# Mutations at a nanobody interface with NapD

An exposed β-sheet poses a mixed chemical problem: a binder must cover nonpolar side chains while accommodating the polar and charged groups around them. The site here, on the chaperone NapD from Desulfovibrionaceae, comprised such strands together with helix and loop residues.

Target sequence: MAIASFIIHTTRQDLAGVKASLSQRRDATILPWESPPCLVAVIERPSKELERVEREFKATPGVLSVATAYLNIEDELGGEGAK

Starting nanobody: QVQLVESGGGLVQAGGSLRLSCAASGYISSLSSMGWYRQAPGKERELVAGIILKYGLAYYADSVKGRFTISRDNAKNTVYLQMNSLKPEDTAVYYCAALDEGSYEWNYWGQGTQVTVSS

Co-folded model of the target and the binder:
Amino acid sequence: MAIASFIIHTTRQDLAGVKASLSQRRDATILPWESPPCLVAVIERPSKELERVEREFKATPGVLSVATAYLNIEDELGGEGAK
Amino acid sequence: QVQLVESGGGLVQAGGSLRLSCAASGYISSLSSMGWYRQAPGKERELVAGIILKYGLAYYADSVKGRFTISRDNAKNTVYLQMNSLKPEDTAVYYCAALDEGSYEWNYWGQGTQVTVSS
Repeated sequence: MAIASFIIHTTRQDLAGVKASLSQRRDATILPWESPPCLVAVIERPSKELERVEREFKATPGVLSVATAYLNIEDELGGEGAK
Repeated sequence: QVQLVESGGGLVQAGGSLRLSCAASGYISSLSSMGWYRQAPGKERELVAGIILKYGLAYYADSVKGRFTISRDNAKNTVYLQMNSLKPEDTAVYYCAALDEGSYEWNYWGQGTQVTVSS
């Protein structure tokens, strides 16, 4: 499992709608910001799924951009020879 | 219910440091995040630092990056804001805030602590 955070940029007008949409996800912890209007979304998933999660965030109505702010894959590094 | 109590504010010269504390009590197991807001006279309140409690991940406003550090002490249910290299523009009332898991609006607020940075 990897822990990743994304900075999800939006507008002041759309912030409430984006918050509501992303808060429906059970796999995300949300930290909202008013200025600039954005959200930090923290996801715990296998690292191979993170590109899909990013695409899902980018496809959310009202989202202008998504940037990765943090990535920790330490839990995935512990298996020698694991496949 | 959650109660938040701030301490550590005061008067300091520019270039100085202060450490703010926020002690949380009550039904704190439901909290997902804590943060520090500030509000200067005539200005909008702004979030300057936030921490995701489960992961200990910290986020900062650009105006304080590299100078302020948010951290926590789980044994005391306390969050800190270490403020270094203080500037007169950091003068404000600083409020601790907390967010319940599943919420996207800050549910709990402290009474505020004054920070005054003299030039």

Every structure and every judgment of binding came from computation, with nothing measured. Residues were numbered sequentially along each chain rather than by an antibody scheme. Each trial mutated the template, meaning the best nanobody so far.

## Trial 1: L to F at position 57, E to I at position 105

In the nanobody, L57 of CDR2 lay against target V42 and Y70, and E105 of CDR3 formed a salt bridge with target K19. Predicted affinity fell sharply, and the template was kept. No reliable pose emerged. Isoleucine could not pair with lysine, but the bulkier F57 may also have contributed.

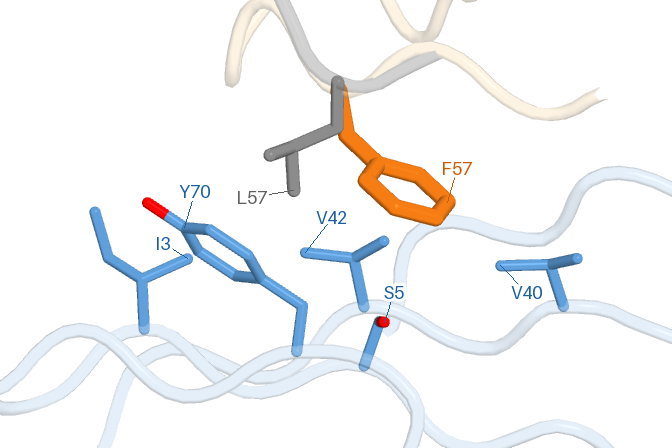
L (gray) to F (orange) at position 57, overlaid on the template pose, with target V42 and Y70 in blue. Dashes in these pictures mark polar contacts in a single prediction; the discussion ignores those that don't recur across predictions.

## Trial 2: I to F at position 52, E to D at position 105

I52 of CDR2 touched target T29, L31 and V42, while E105 paired with target K19. The variant was superior by the score and became the template. F52 added target I30 and V40 to those contacts, D105 kept the salt bridge, and binder W106 gained target P32. The ring probably covered the sheet more fully, although neither mutation was tested alone.

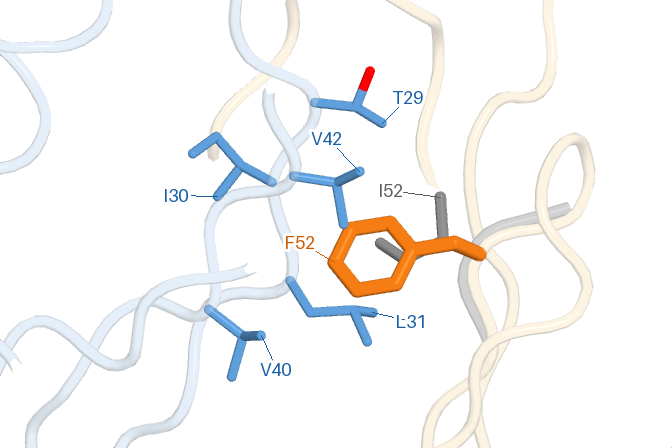
I to F at position 52, with target T29, I30, L31, V40 and V42.

## Trial 3: F to W at position 52, Y to F at position 55

F52 covered target T29 through L31, V40 and V42. Y55, also in CDR2, touched target I3 and V42 and hydrogen-bonded to target E44. By the model, this variant was far less likely to bind, and it was discarded. With its pose uncertain, crowding by W52 could not be distinguished from loss of the Y55 hydroxyl.

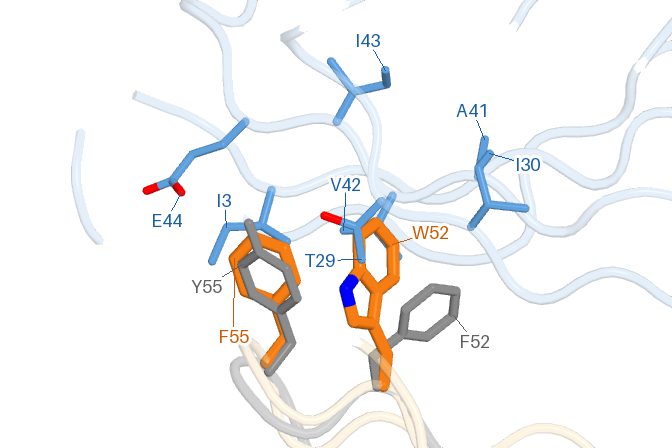
F to W at position 52 and Y to F at position 55, overlaid on the template pose near target I3, T29, V42 and E44.

## Trial 4: L to M at position 99

L99 of CDR3 rested on target P32. The mutation was expected to hurt greatly, so leucine stayed. No dependable complex was predicted, leaving no contacts to explain the size of the loss. Flexible methionine may have fitted less well than branched leucine.

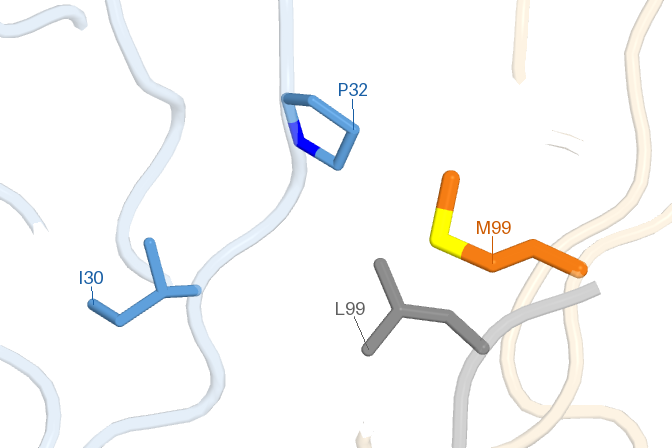
L to M at position 99, beside target I30 and P32.

## Trial 5: Y to W at position 55

Y55 contacted target I3, V42 and E44, with a hydrogen bond to the last. Predicted affinity rose greatly, and W55 entered the template. Tryptophan lost the hydrogen bond but kept all three neighbors and reached target T29. Broader packing by the indole apparently outweighed the polar interaction.

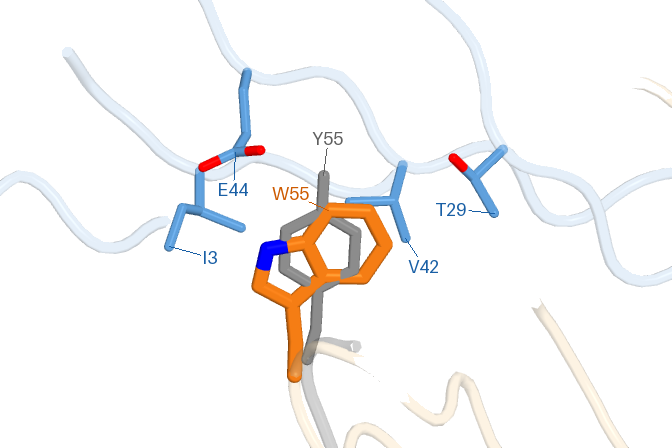
Y to W at position 55, with target I3, T29, V42 and E44.

## Trial 6: F to H at position 52, S to R at position 103

F52 spanned the target sheet around L31 and V42, whereas S103 of CDR3 only grazed target I30. Far inferior by the score, the pair was dropped. The nanobody could not be placed reliably. Polar histidine may have suited the largely nonpolar patch poorly, or arginine may have lacked room.

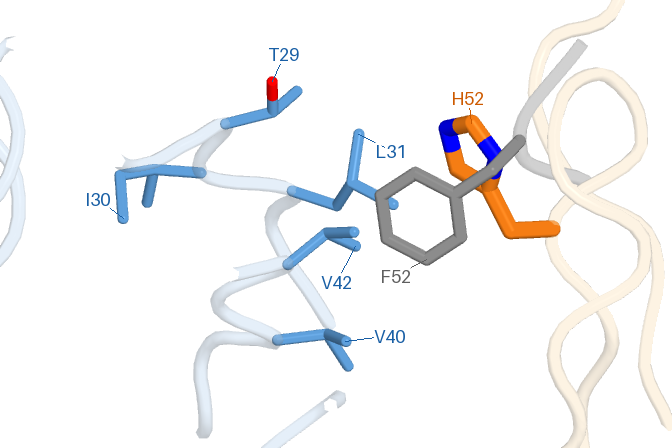
F to H at position 52, near target L31, V40 and V42.

## Trial 7: I to T at position 28, Y to V at position 104

I28 of CDR1 had no stable target contact. Y104 of CDR3 touched target K19, L22, S23, I30 and L39 and hydrogen-bonded to the L22 backbone. The model rated the variant more likely to bind, and both mutations were carried forward.

T28 likewise made no stable contact, V104 retained only target K19, S23 and I30, and binder S33 lost its contact with target L31 and its hydrogen bond to the target I30 backbone. The contacts therefore did not explain the gain.

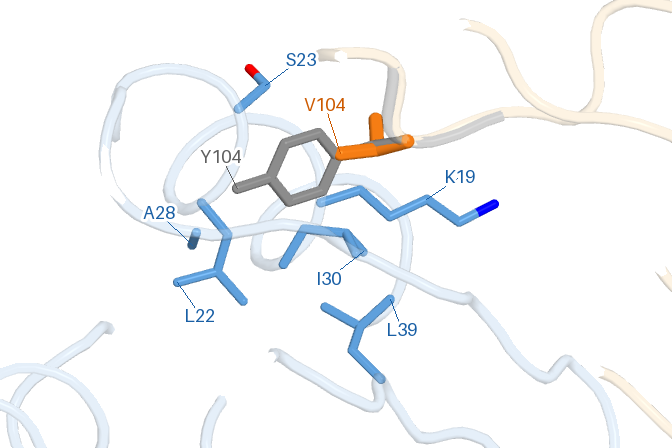
Y to V at position 104, with target K19, L22, S23, I30 and L39.

## Trial 8: S to K at position 32, V to I at position 104

S32 of CDR1 brushed target T29, and V104 sat against target K19, S23 and I30. A large fall in predicted affinity left the template unchanged. K32 engaged target T29 and binder L57 gained target V42, but I104 kept only target S23. Either mutation might have shifted CDR3 along the helix.

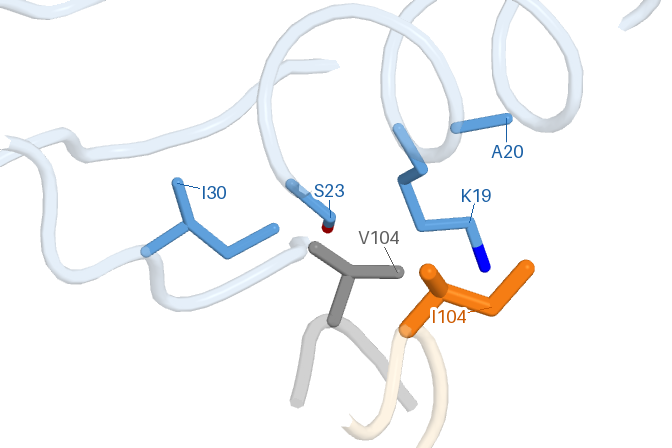
V to I at position 104, near target K19, S23 and I30.

## Trial 9: W to Y at position 55, V to Y at position 104

W55 covered target I3, T29, V42 and E44, while V104 met target K19, S23 and I30. Restoring both tyrosines was expected to hurt badly, and neither was retained. Y55 recovered the hydrogen bond to target E44 but lost target T29, whereas Y104 matched valine's contacts. This agreed with trial 5, though position 104 may have shared responsibility.

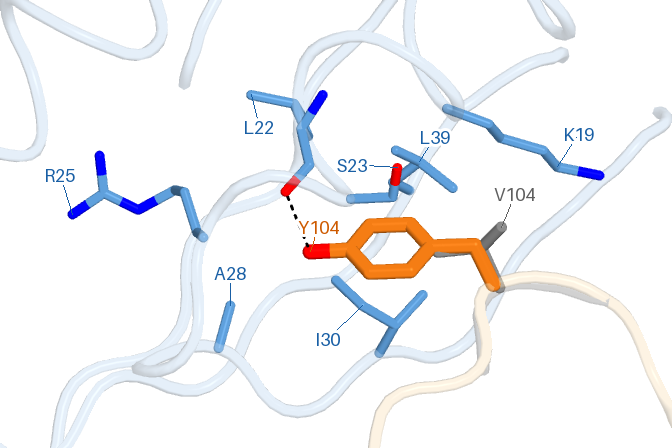
V to Y at position 104, with target K19, S23 and I30.

## Trial 10: L to W at position 99

L99 lay against target P32. Its replacement proved far inferior by the score and was rejected. W99 still touched that proline, but binder V104 lost target K19, S23 and I30. The large ring probably displaced part of CDR3 from the target.

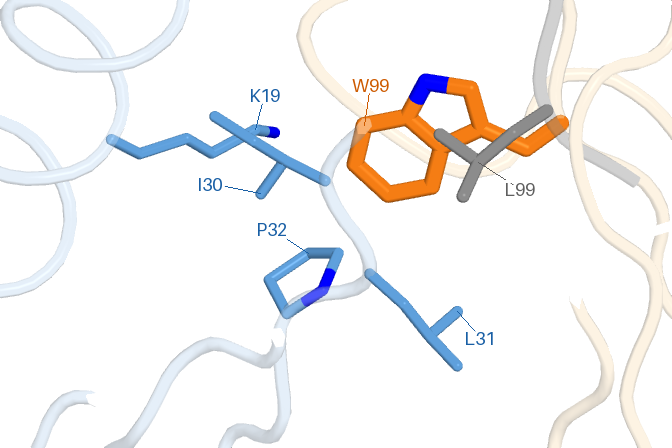
L to W at position 99, near target K19, I30 and P32.

## Trial 11: F to I at position 52, S to V at position 103

F52 contacted target T29 through L31, V40 and V42, and S103 skimmed target I30. Binding became much less likely by the model, so the template stood. I52 lost target I30 and V40, V103 found no stable partner, and binder W55 lost target T29. New contacts from binder L57 to target V42 and from binder Y59 to target I7 apparently did not compensate.

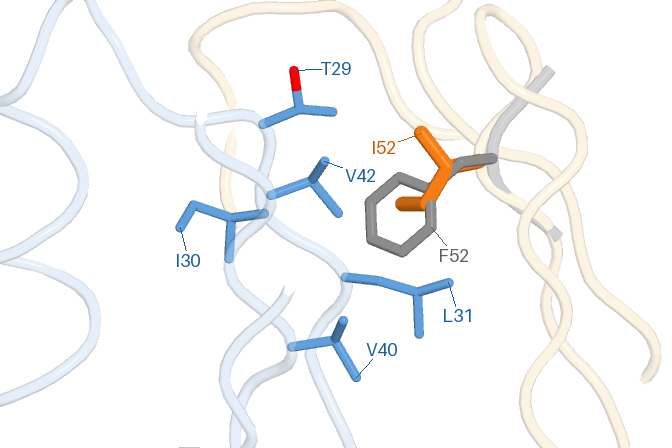
F to I at position 52, with target T29, I30, L31, V40 and V42.

## Trial 12: F to I at position 52, W to Y at position 55

F52 and W55 shared target T29 and V42 within a broad strand surface. Predicted affinity fell steeply on reverting both, and the variant was set aside. I52 missed target I30 and V40, and Y55 missed target T29. Reduced coverage seemed to outweigh the restored hydrogen bond to target E44 and a contact between binder L57 and target V42.

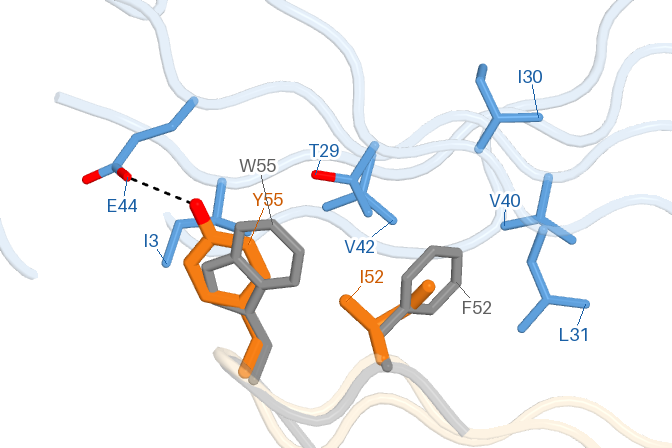
F to I at position 52 and W to Y at position 55, with target T29, I30, V40, V42 and E44.

## Trial 13: L to Y at position 57, V to W at position 104

L57 touched target Y70, and V104 touched target K19, S23 and I30. The score placed this variant far below the template, which remained. No trustworthy pose was obtained. One or both aromatic side chains may have been too bulky.

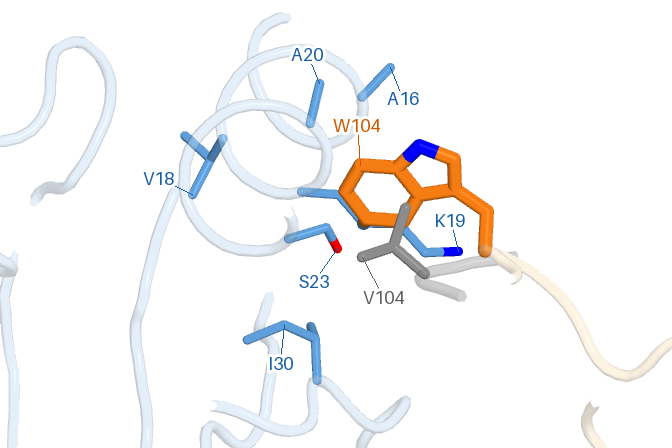
V to W at position 104, beside target K19, S23 and I30.

## Trial 14: G to P at position 50, F to L at position 52

G50 of CDR2 lightly touched target L31 and W33, next to the patch under F52. Together the mutations were expected to hurt considerably and were not adopted. P50 pressed against both target residues, but L52 lost target I30 and V40. Binder W106 also lost target P32, while binder L57 gained target V42. Leucine, like isoleucine, seemed to lack the ring's reach, and proline may have strained the backbone.

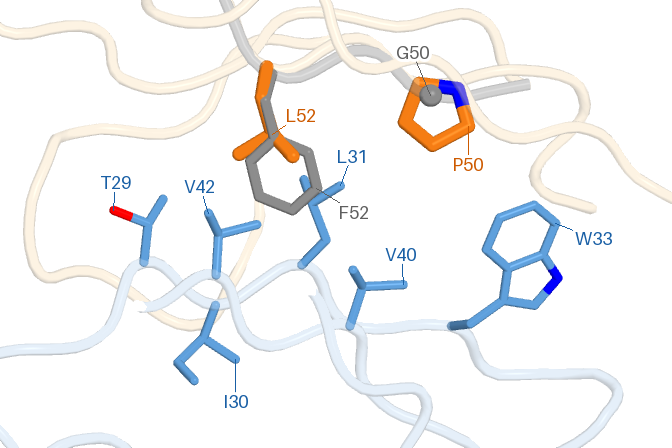
G to P at position 50 and F to L at position 52, near target I30, L31, W33 and V40.

## Trial 15: L to R at position 57, D to T at position 105

L57 leaned on target Y70, and D105 paired with target K19. The model judged the variant far less likely to bind, leaving the template in place. Its pose was unresolved. Removing the salt bridge and putting charge near a nonpolar surface were both plausible causes.

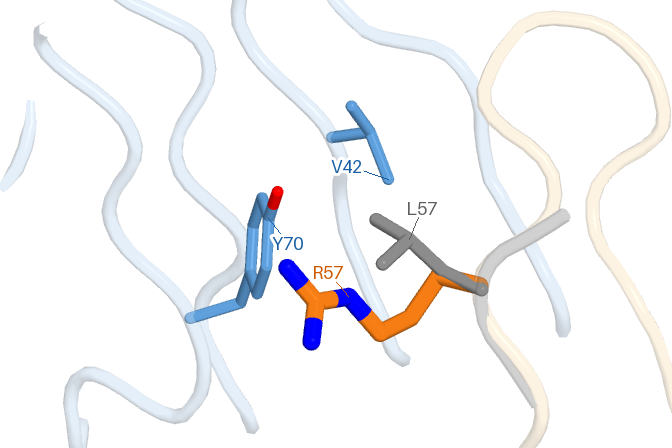
L to R at position 57, overlaid on the template pose beside target V42 and Y70.

## Trial 16: I to P at position 51, Y to R at position 59

Within CDR2, I51 made marginal contact with target L31, while Y59 hydrogen-bonded to target S5 and lay against target W33 and V40. Predicted affinity fell heavily, and both mutations were dropped. No convincing complex emerged. Proline may have distorted the backbone, or arginine may have failed to replace tyrosine's interactions.

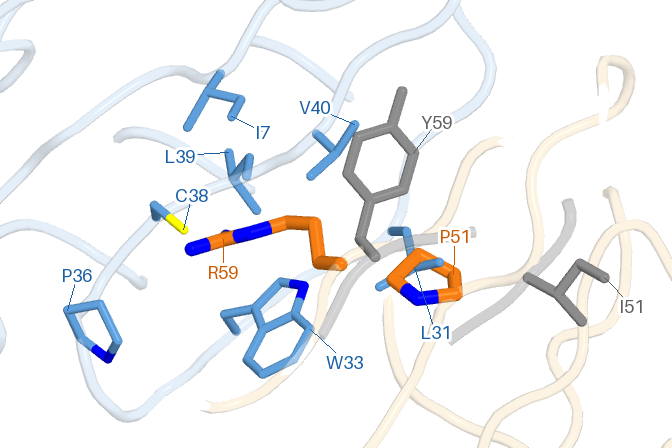
I to P at position 51 and Y to R at position 59, overlaid on the template pose near target L31, W33 and V40.

## The resulting design and the site's preferences

The best design came from trial 7 and was far superior to the start by the score. It carried T28, F52, W55, V104 and D105, and its interface was predicted with confidence.

Final nanobody: QVQLVESGGGLVQAGGSLRLSCAASGYTSSLSSMGWYRQAPGKERELVAGIFLKWGLAYYADSVKGRFTISRDNAKNTVYLQMNSLKPEDTAVYYCAALDEGSVDWNYWGQGTQVTVSS

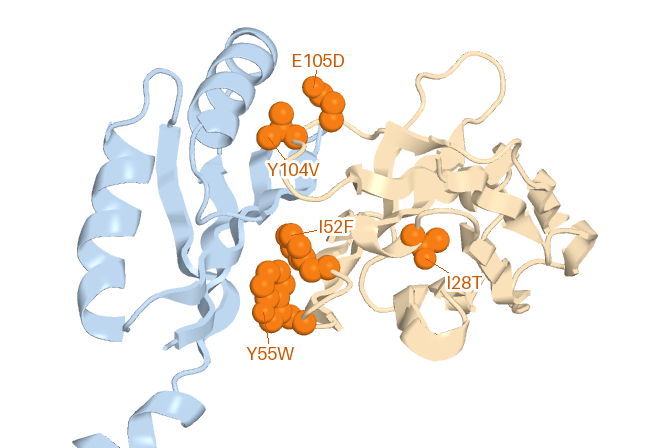
The final complex, with NapD in pale blue, the nanobody in pale orange and mutated side chains as orange spheres.

The predictions favored aromatic coverage of the target sheet by CDR2: F52 over the patch around target L31, W55 reaching target I3 and T29, and Y59 combining packing with a hydrogen bond to target S5. Only W55 showed its benefit in isolation. Moderately sized aliphatic residues were preferred at binder positions 57, 99 and 104, while binder W106 covered target L31 and P32.

Polar pairs completed the modelled interface. Binder D105, K54 and framework E44 formed salt bridges with target K19, E44 and R12, respectively. Also in the nanobody framework, Y37 hydrogen-bonded to target E34, and L47 rested on target W33.

The predictions argued most directly against replacing binder L99 with methionine or tryptophan. Less certainly, because these mutations came in pairs, they disfavored replacing F52 or Y59, enlarging L57 or V104, removing the acid at position 105, and introducing proline into CDR2.